Substitutions in a nanobody directed at ZapA

The target is cell division protein ZapA from Alphaproteobacteria, possibly a single domain of it: MAEITLQIDGRNYPVACDDGQEDRVCQLGAYVDQRIKEVTHAAAGSRSQAMMLTSLLLADEVFDLHEKANAAGQTAAKLQNEPKTITYQGLPPADEQEITTLISKMTARVEQIRIRAQKAS

The starting nanobody, numbered sequentially along its chain, is: QVQLQESGGGLVQAGGSLRLSCAASGTLSNIIMMGWYRQAPGKERELVAGITSSGGTHYADSVKGRFTISRDNAKNTVYLQMNSLKPEDTAVYYCAVNLIEDDAYNPLSRYWGQGTQVTVSS

The predicted pose of the binder on its target:
Amino acid sequence: MAEITLQIDGRNYPVACDDGQEDRVCQLGAYVDQRIKEVTHAAAGSRSQAMMLTSLLLADEVFDLHEKANAAGQTAAKLQNEPKTITYQGLPPADEQEITTLISKMTARVEQIRIRAQKAS
Amino acid sequence: QVQLQESGGGLVQAGGSLRLSCAASGTLSNIIMMGWYRQAPGKERELVAGITSSGGTHYADSVKGRFTISRDNAKNTVYLQMNSLKPEDTAVYYCAVNLIEDDAYNPLSRYWGQGTQVTVSS
Repeated sequence: MAEITLQIDGRNYPVACDDGQEDRVCQLGAYVDQRIKEVTHAAAGSRSQAMMLTSLLLADEVFDLHEKANAAGQTAAKLQNEPKTITYQGLPPADEQEITTLISKMTARVEQIRIRAQKAS
Repeated sequence: QVQLQESGGGLVQAGGSLRLSCAASGTLSNIIMMGWYRQAPGKERELVAGITSSGGTHYADSVKGRFTISRDNAKNTVYLQMNSLKPEDTAVYYCAVNLIEDDAYNPLSRYWGQGTQVTVSS
């Protein structure tokens, strides 16, 4: 068992982790620190509000990534099930539309989150 | 795409000092952490020191008090000052940067340099 101290929003947090997980915990802490900086201006100086907003953004990201992963898995399954005689034309038109739609949704949602974070600062 | 260029490695006597530099170039929006890692032959790569965009630092226990990480934000360059070097510090030292990308399946990316050899002779 190891202990690492993370600096998030200017405060130190001791975190216990399994031996060998120090690098991962550092990466996670740096990621959280960046996300909280993006919302700190929106929290109007309230640290508890900044942490709550950060938690909501992370939770939203988890659900959004889960949806994208499910959509990608369905697209990959369709590609694997297609006849071996499919030639160089690339993805079938329906699968290309699904992938294009998924990419468009992700782009729009990321941009909305960025606009809201910037505007609130 | 991010490119990392390490410099400053070499051969040094025990008790000596080296300063490593790593300059990052390319598409560098949203860097959240820069760091130094090392890998000795037959061992796993380990985090030596890291520095976040807000200035927070972390050091492996084996180097605390001897190594200092610092960053020049304007140049996107990270430095590792290594003092009181020991033969046990002999390894290939790698620079890495972590950044947030708009990749749908990998919002946290890490890029690695090619490494620079540090050899500490007794």

All structures and binding outcomes described here are computed predictions, and none comes from an experiment.

Round 1. Changing proline 107 to isoleucine and arginine 110 to phenylalanine, both in CDR3, makes the nanobody inferior by the score. Pro107 only grazes target Tyr31, Glu61 and Leu65, whereas Arg110 forms a salt bridge with target Asp23 and a hydrogen bond to Gln27. The variant has no reliable pose. Phenylalanine can make neither bond, a plausible cause, although the two substitutions are not separated. The starting design remains the current lead.

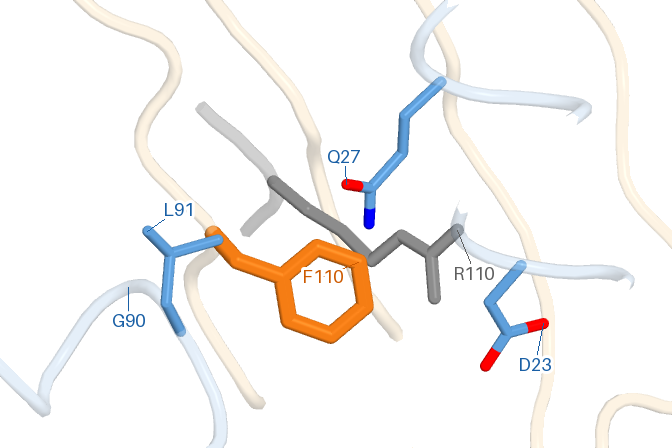
Arginine 110 to phenylalanine near target Asp23 and Gln27, with the old side chain in gray, the new one in orange and target residues in blue. Each close-up shows one of several predicted models, with close polar atoms joined by dashes; the text goes by what most predictions agree on, which may be fewer bonds.

Round 2. With aspartate 102 to tryptophan in CDR3, the modelled interaction gets weaker, and the substitution is dropped. Asp102 has no consistent contact with the target, yet the variant cannot be placed with confidence. No lost contact explains this; a bulky ring in place of a small charged group may disturb the loop.

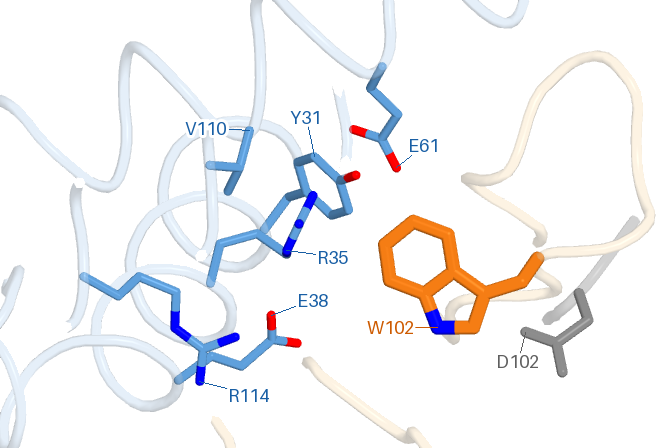
Aspartate 102 to tryptophan, with target Tyr31, Arg35, Glu38 and Glu61.

Round 3. Serine 53 to asparagine in CDR2 leaves the score essentially unchanged. Ser53 hydrogen-bonds to target Gln34 and Lys37, while the longer asparagine keeps only the Gln34 bond, in a shifted pose. The position appears to tolerate either polar side chain, and serine is retained.

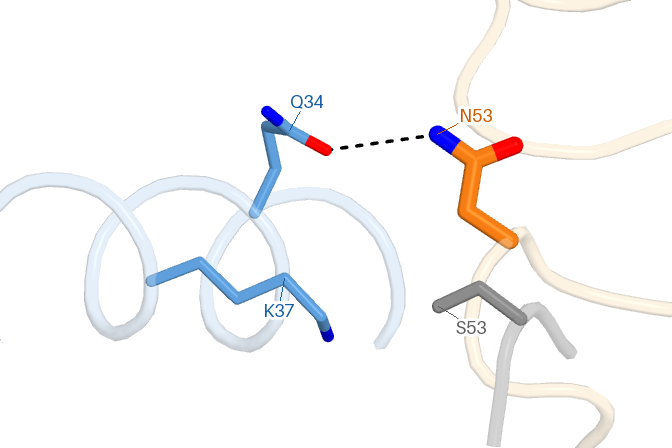
Serine 53 to asparagine, with target Gln34 and Lys37.

Round 4. Leucine 108 to histidine in CDR3 is superior by the score and becomes the current lead. Both side chains rest against target Tyr31, and nanobody Met33 now also reaches target Gln27. The flat, polar imidazole may suit the tyrosine ring better than a branched aliphatic group does, letting nearby residues settle closer.

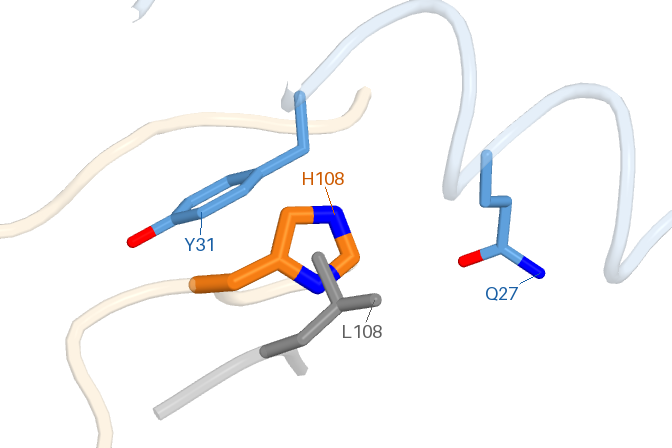
Leucine 108 to histidine, with target Gln27 and Tyr31.

Round 5. When isoleucine 32 to tyrosine in CDR1 is combined with isoleucine 100 to leucine in CDR3, the modelled interaction gets stronger, and both are carried forward. Tyr32 covers the same helical patch as isoleucine, target Ala30, Tyr31 and Gln34, but with a broader surface. Leu100 keeps target Tyr31 and exchanges Gln34 for Arg35. Elsewhere, nanobody Ser54 gains a hydrogen bond to target Lys37, and Tyr105 and Pro107 pack against target Lys68 and Glu61, respectively. A closer overall fit seems likely, but neither substitution can be credited alone.

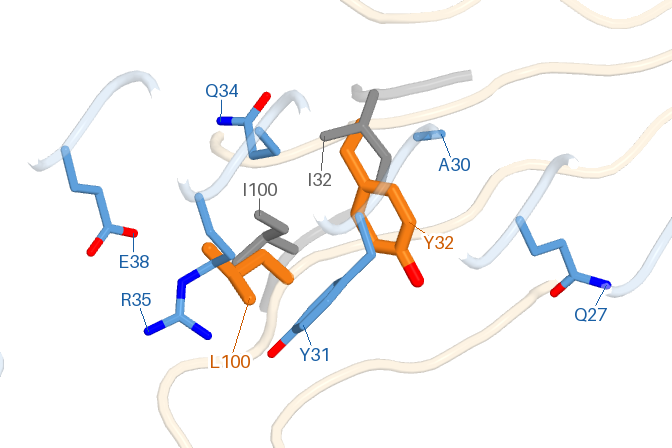
Isoleucine 32 to tyrosine and isoleucine 100 to leucine, with target Ala30, Tyr31, Gln34 and Arg35.

Round 6. Tyrosine 32 to lysine in CDR1, together with tyrosine 105 to glutamate in CDR3, is far inferior by the score, so both tyrosines stay. The pair removes one ring from target Ala30, Tyr31 and Gln34 and another from Lys68, and no dependable pose remains. Glutamate could in principle pair with Lys68, but flexible charged side chains are probably poor replacements for these packing surfaces.

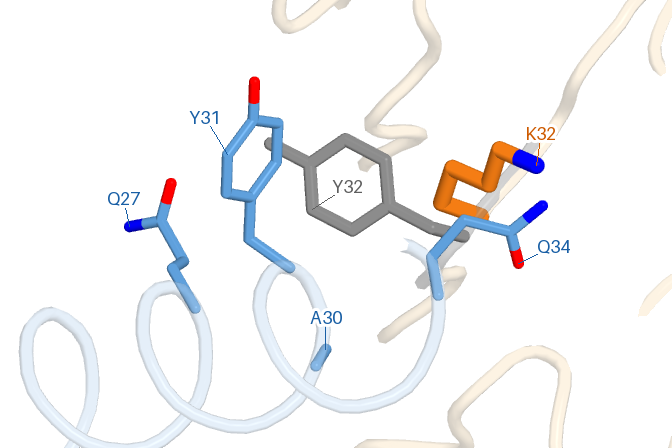
Tyrosine 32 to lysine, overlaid on the earlier design's pose, with target Ala30, Tyr31 and Gln34.

Round 7. The score holds about level after glutamate 101 to arginine in CDR3, and the current lead is unchanged. Neither side chain touches the target persistently, which probably explains why even a charge reversal matters so little.

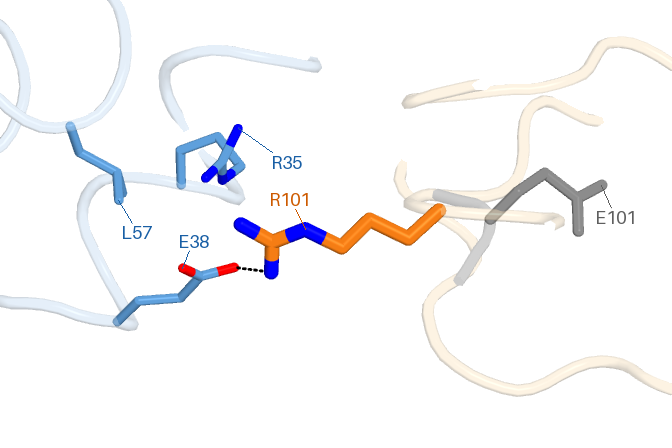
Glutamate 101 to arginine, with target Arg35, Glu38 and Leu57.

Round 8. Two CDR2 substitutions, threonine 52 to asparagine and glycine 56 to arginine, make the modelled interaction much weaker and are discarded. Thr52 sits against target Ala30, and Gly56 just brushes Gln7 on a target strand. The variant yields no trustworthy pose. Asparagine lacks threonine's methyl group and arginine adds bulk where there was no side chain, so either could spoil the fit.

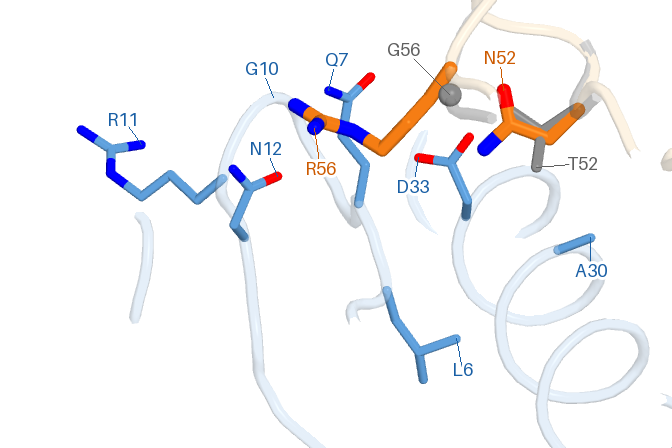
Glycine 56 to arginine and threonine 52 to asparagine, overlaid on the earlier design's pose, with target Gln7, Ala30 and Asp33.

Round 9. Histidine 58 to tyrosine, at the end of CDR2, makes no appreciable difference to the score. Both rings lie against target Ile4 and Cys26, and tyrosine also reaches Glu22. Either aromatic seems adequate, and histidine is kept.

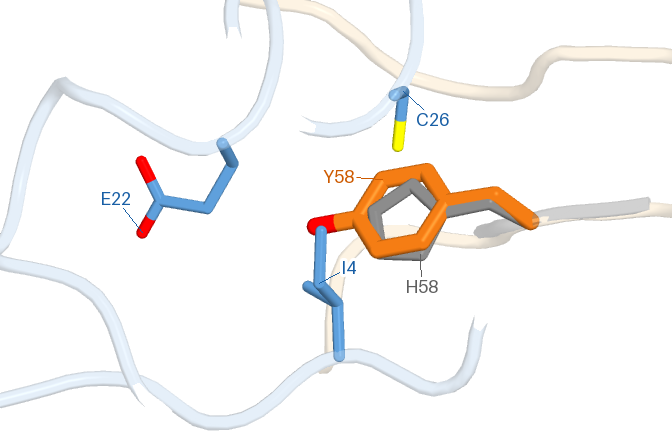
Histidine 58 to tyrosine, with target Ile4, Glu22 and Cys26.

Round 10. Asparagine 30 to leucine in CDR1, paired with proline 107 to isoleucine in CDR3, gives a design that is superior by the score and takes over as the current lead. Asn30 has no lasting contact, whereas Leu30 packs against target Gln34. Ile107 meets target Glu61 and Leu65, as proline does in the previous lead, perhaps presenting more nonpolar surface. Their separate contributions are unknown. That Ile107 is accepted here points to the loss of Arg110 as the problem in round 1, although the surrounding sequence has since changed.

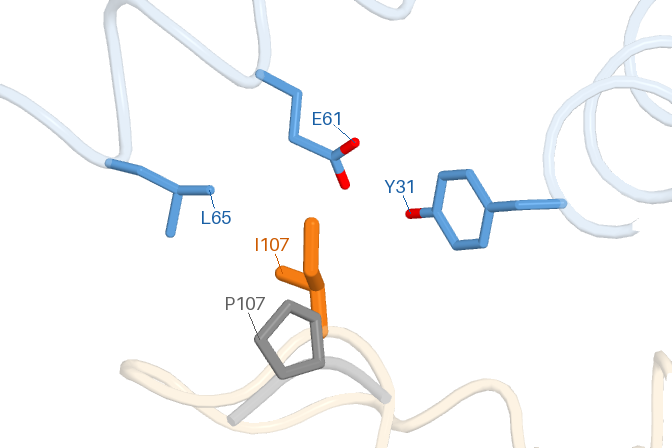
Proline 107 to isoleucine, with target Tyr31, Glu61 and Leu65.

Round 11. The modelled interaction becomes much weaker with serine 54 to arginine in CDR2 and tyrosine 105 to leucine in CDR3, and neither is kept. Arg54 replaces serine's hydrogen bonds to target Asp33 and Lys37 with packing against both and salt bridges to Asp9 and Asp33. Leu105 still touches target Lys68. However, nanobody Ser53 loses its bond to target Lys37, and His108 loses its contact with target Tyr31. The new salt bridges may come at the expense of the wider fit, though the lost ring at position 105 could also be responsible.

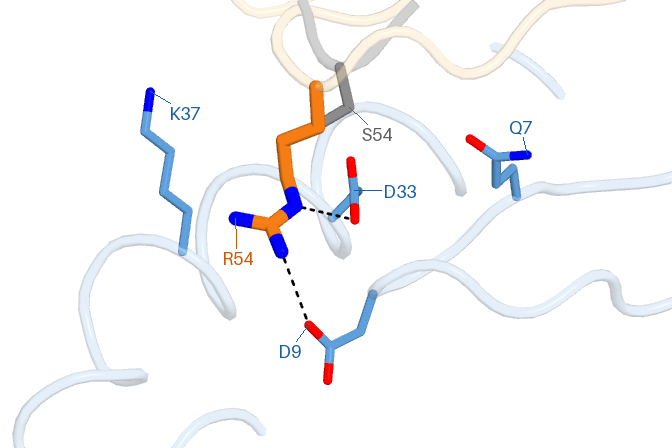
Serine 54 to arginine, with target Asp9, Asp33 and Lys37.

Round 12. Serine 54 to tyrosine in CDR2 plus isoleucine 107 to histidine in CDR3 is markedly inferior by the score, and the current lead stands. No convincing pose is found. Tyrosine may be too large to reproduce serine's short-range bonds to target Asp33 and Lys37, while histidine brings polarity to the packing against Glu61 and Leu65.

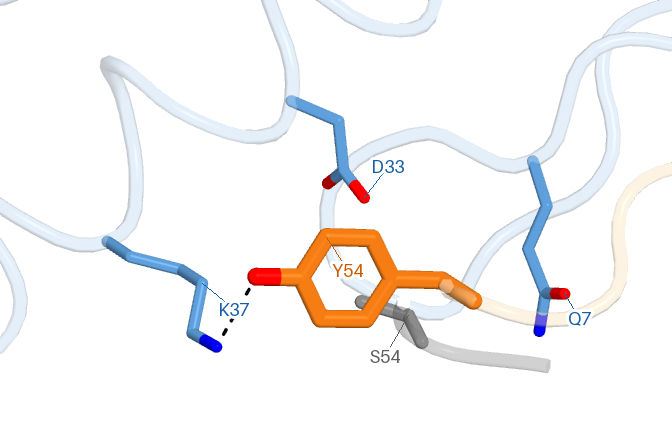
Serine 54 to tyrosine, with target Gln7, Asp33 and Lys37.

Round 13. On changing leucine 100 to arginine and tyrosine 105 to aspartate, both in CDR3, the modelled interaction weakens sharply, and the pair is set aside. Charged groups replace the side chains that pack against target Tyr31 and Lys68, leaving the pose unresolved. As in round 6, an acid at position 105 brings no evident benefit from the nearby lysine, although its partner substitution obscures its own effect.

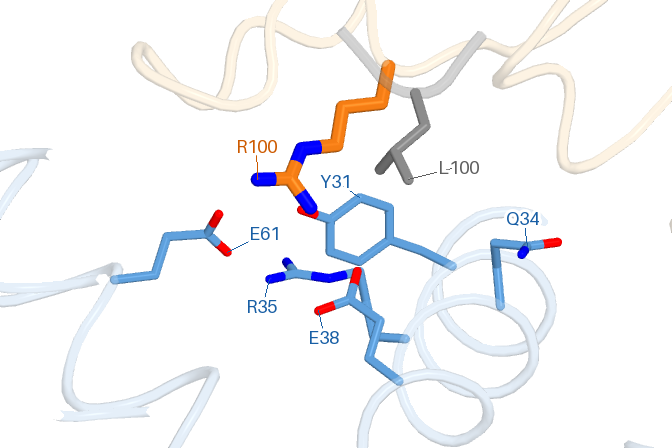
Leucine 100 to arginine, overlaid on the earlier design's pose, with target Tyr31, Gln34, Arg35 and Glu38.

Round 14. Isoleucine 107 to threonine in CDR3 is inferior by the score, so isoleucine stays. Threonine is similarly branched but smaller and more polar, and it fails to hold the contacts with target Glu61 and Leu65. This single substitution suggests that nonpolar reach matters here.

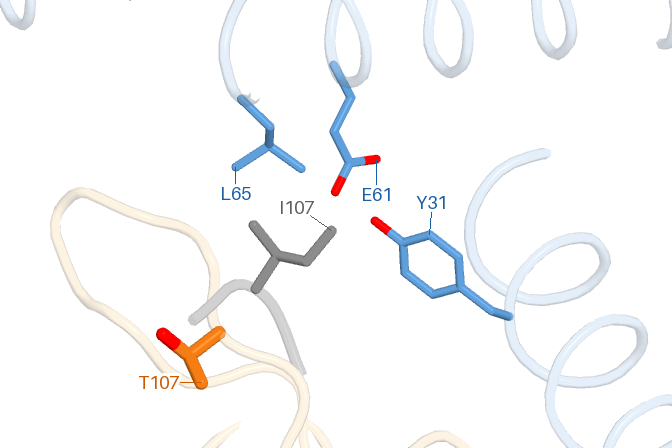
Isoleucine 107 to threonine, with target Tyr31, Glu61 and Leu65.

Round 15. Returning tyrosine 32 to isoleucine in CDR1 while changing glycine 56 to valine in CDR2 makes the modelled interaction far weaker, and neither is adopted. Ile32 keeps target Tyr31 and Gln34 but loses Ala30, while Val56 packs against target Gln7. Nanobody Asn98 gains packing on target Gln27, but Leu47 leaves target Cys26, and Ser53 loses its bonds to target Gln34 and Lys37. Valine may push CDR2 out of place, though the smaller residue at position 32 could contribute.

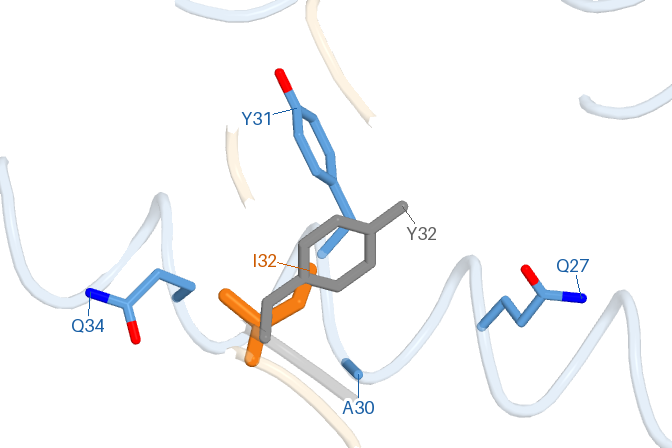
Tyrosine 32 to isoleucine, with target Ala30, Tyr31 and Gln34.

The best design overall comes from round 10 and carries Leu30, Tyr32, Leu100, Ile107 and His108. It is far superior to the starting nanobody by the score, with moderate confidence in its predicted interface. Its sequence is: QVQLQESGGGLVQAGGSLRLSCAASGTLSLIYMMGWYRQAPGKERELVAGITSSGGTHYADSVKGRFTISRDNAKNTVYLQMNSLKPEDTAVYYCAVNLLEDDAYNIHSRYWGQGTQVTVSS

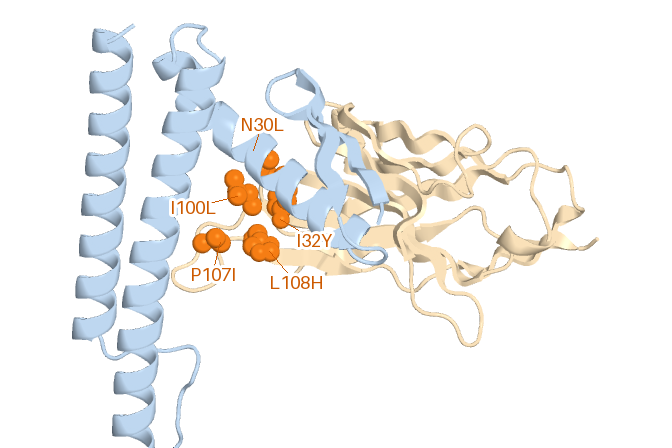
The final complex, with the target in pale blue, the nanobody in pale orange and the side chains that differ from the start as orange spheres.

The predictions favor a binder that covers the target helix from Asp23 to Lys37 with ring-shaped and nonpolar side chains. Nanobody Tyr32, Leu100 and His108 surround target Tyr31, while Leu30, Met33, Leu47 and Thr52 extend the packing over target Cys26, Ala30 and Gln34. Histidine or tyrosine at position 58 serves against target Ile4 and Cys26. On the neighboring helical surface, target Glu61 and Leu65 favor a nonpolar residue such as isoleucine at 107, and Lys68 is best met by Tyr105 among the residues tried.

Polar contacts flank this packing. At one end, nanobody Arg110 and framework Tyr37 bind target Asp23 in the model, and Asn98 hydrogen-bonds to target Gln27. At the other, small polar residues at 53 and 54 bond to target Asp33, Gln34 and Lys37. The predictions argue against tryptophan at 102 and threonine at 107. Less firmly, because these were tried only in pairs, they disfavor charges at 32, 100 and 105, added bulk at 54 and 56, and the loss of Arg110.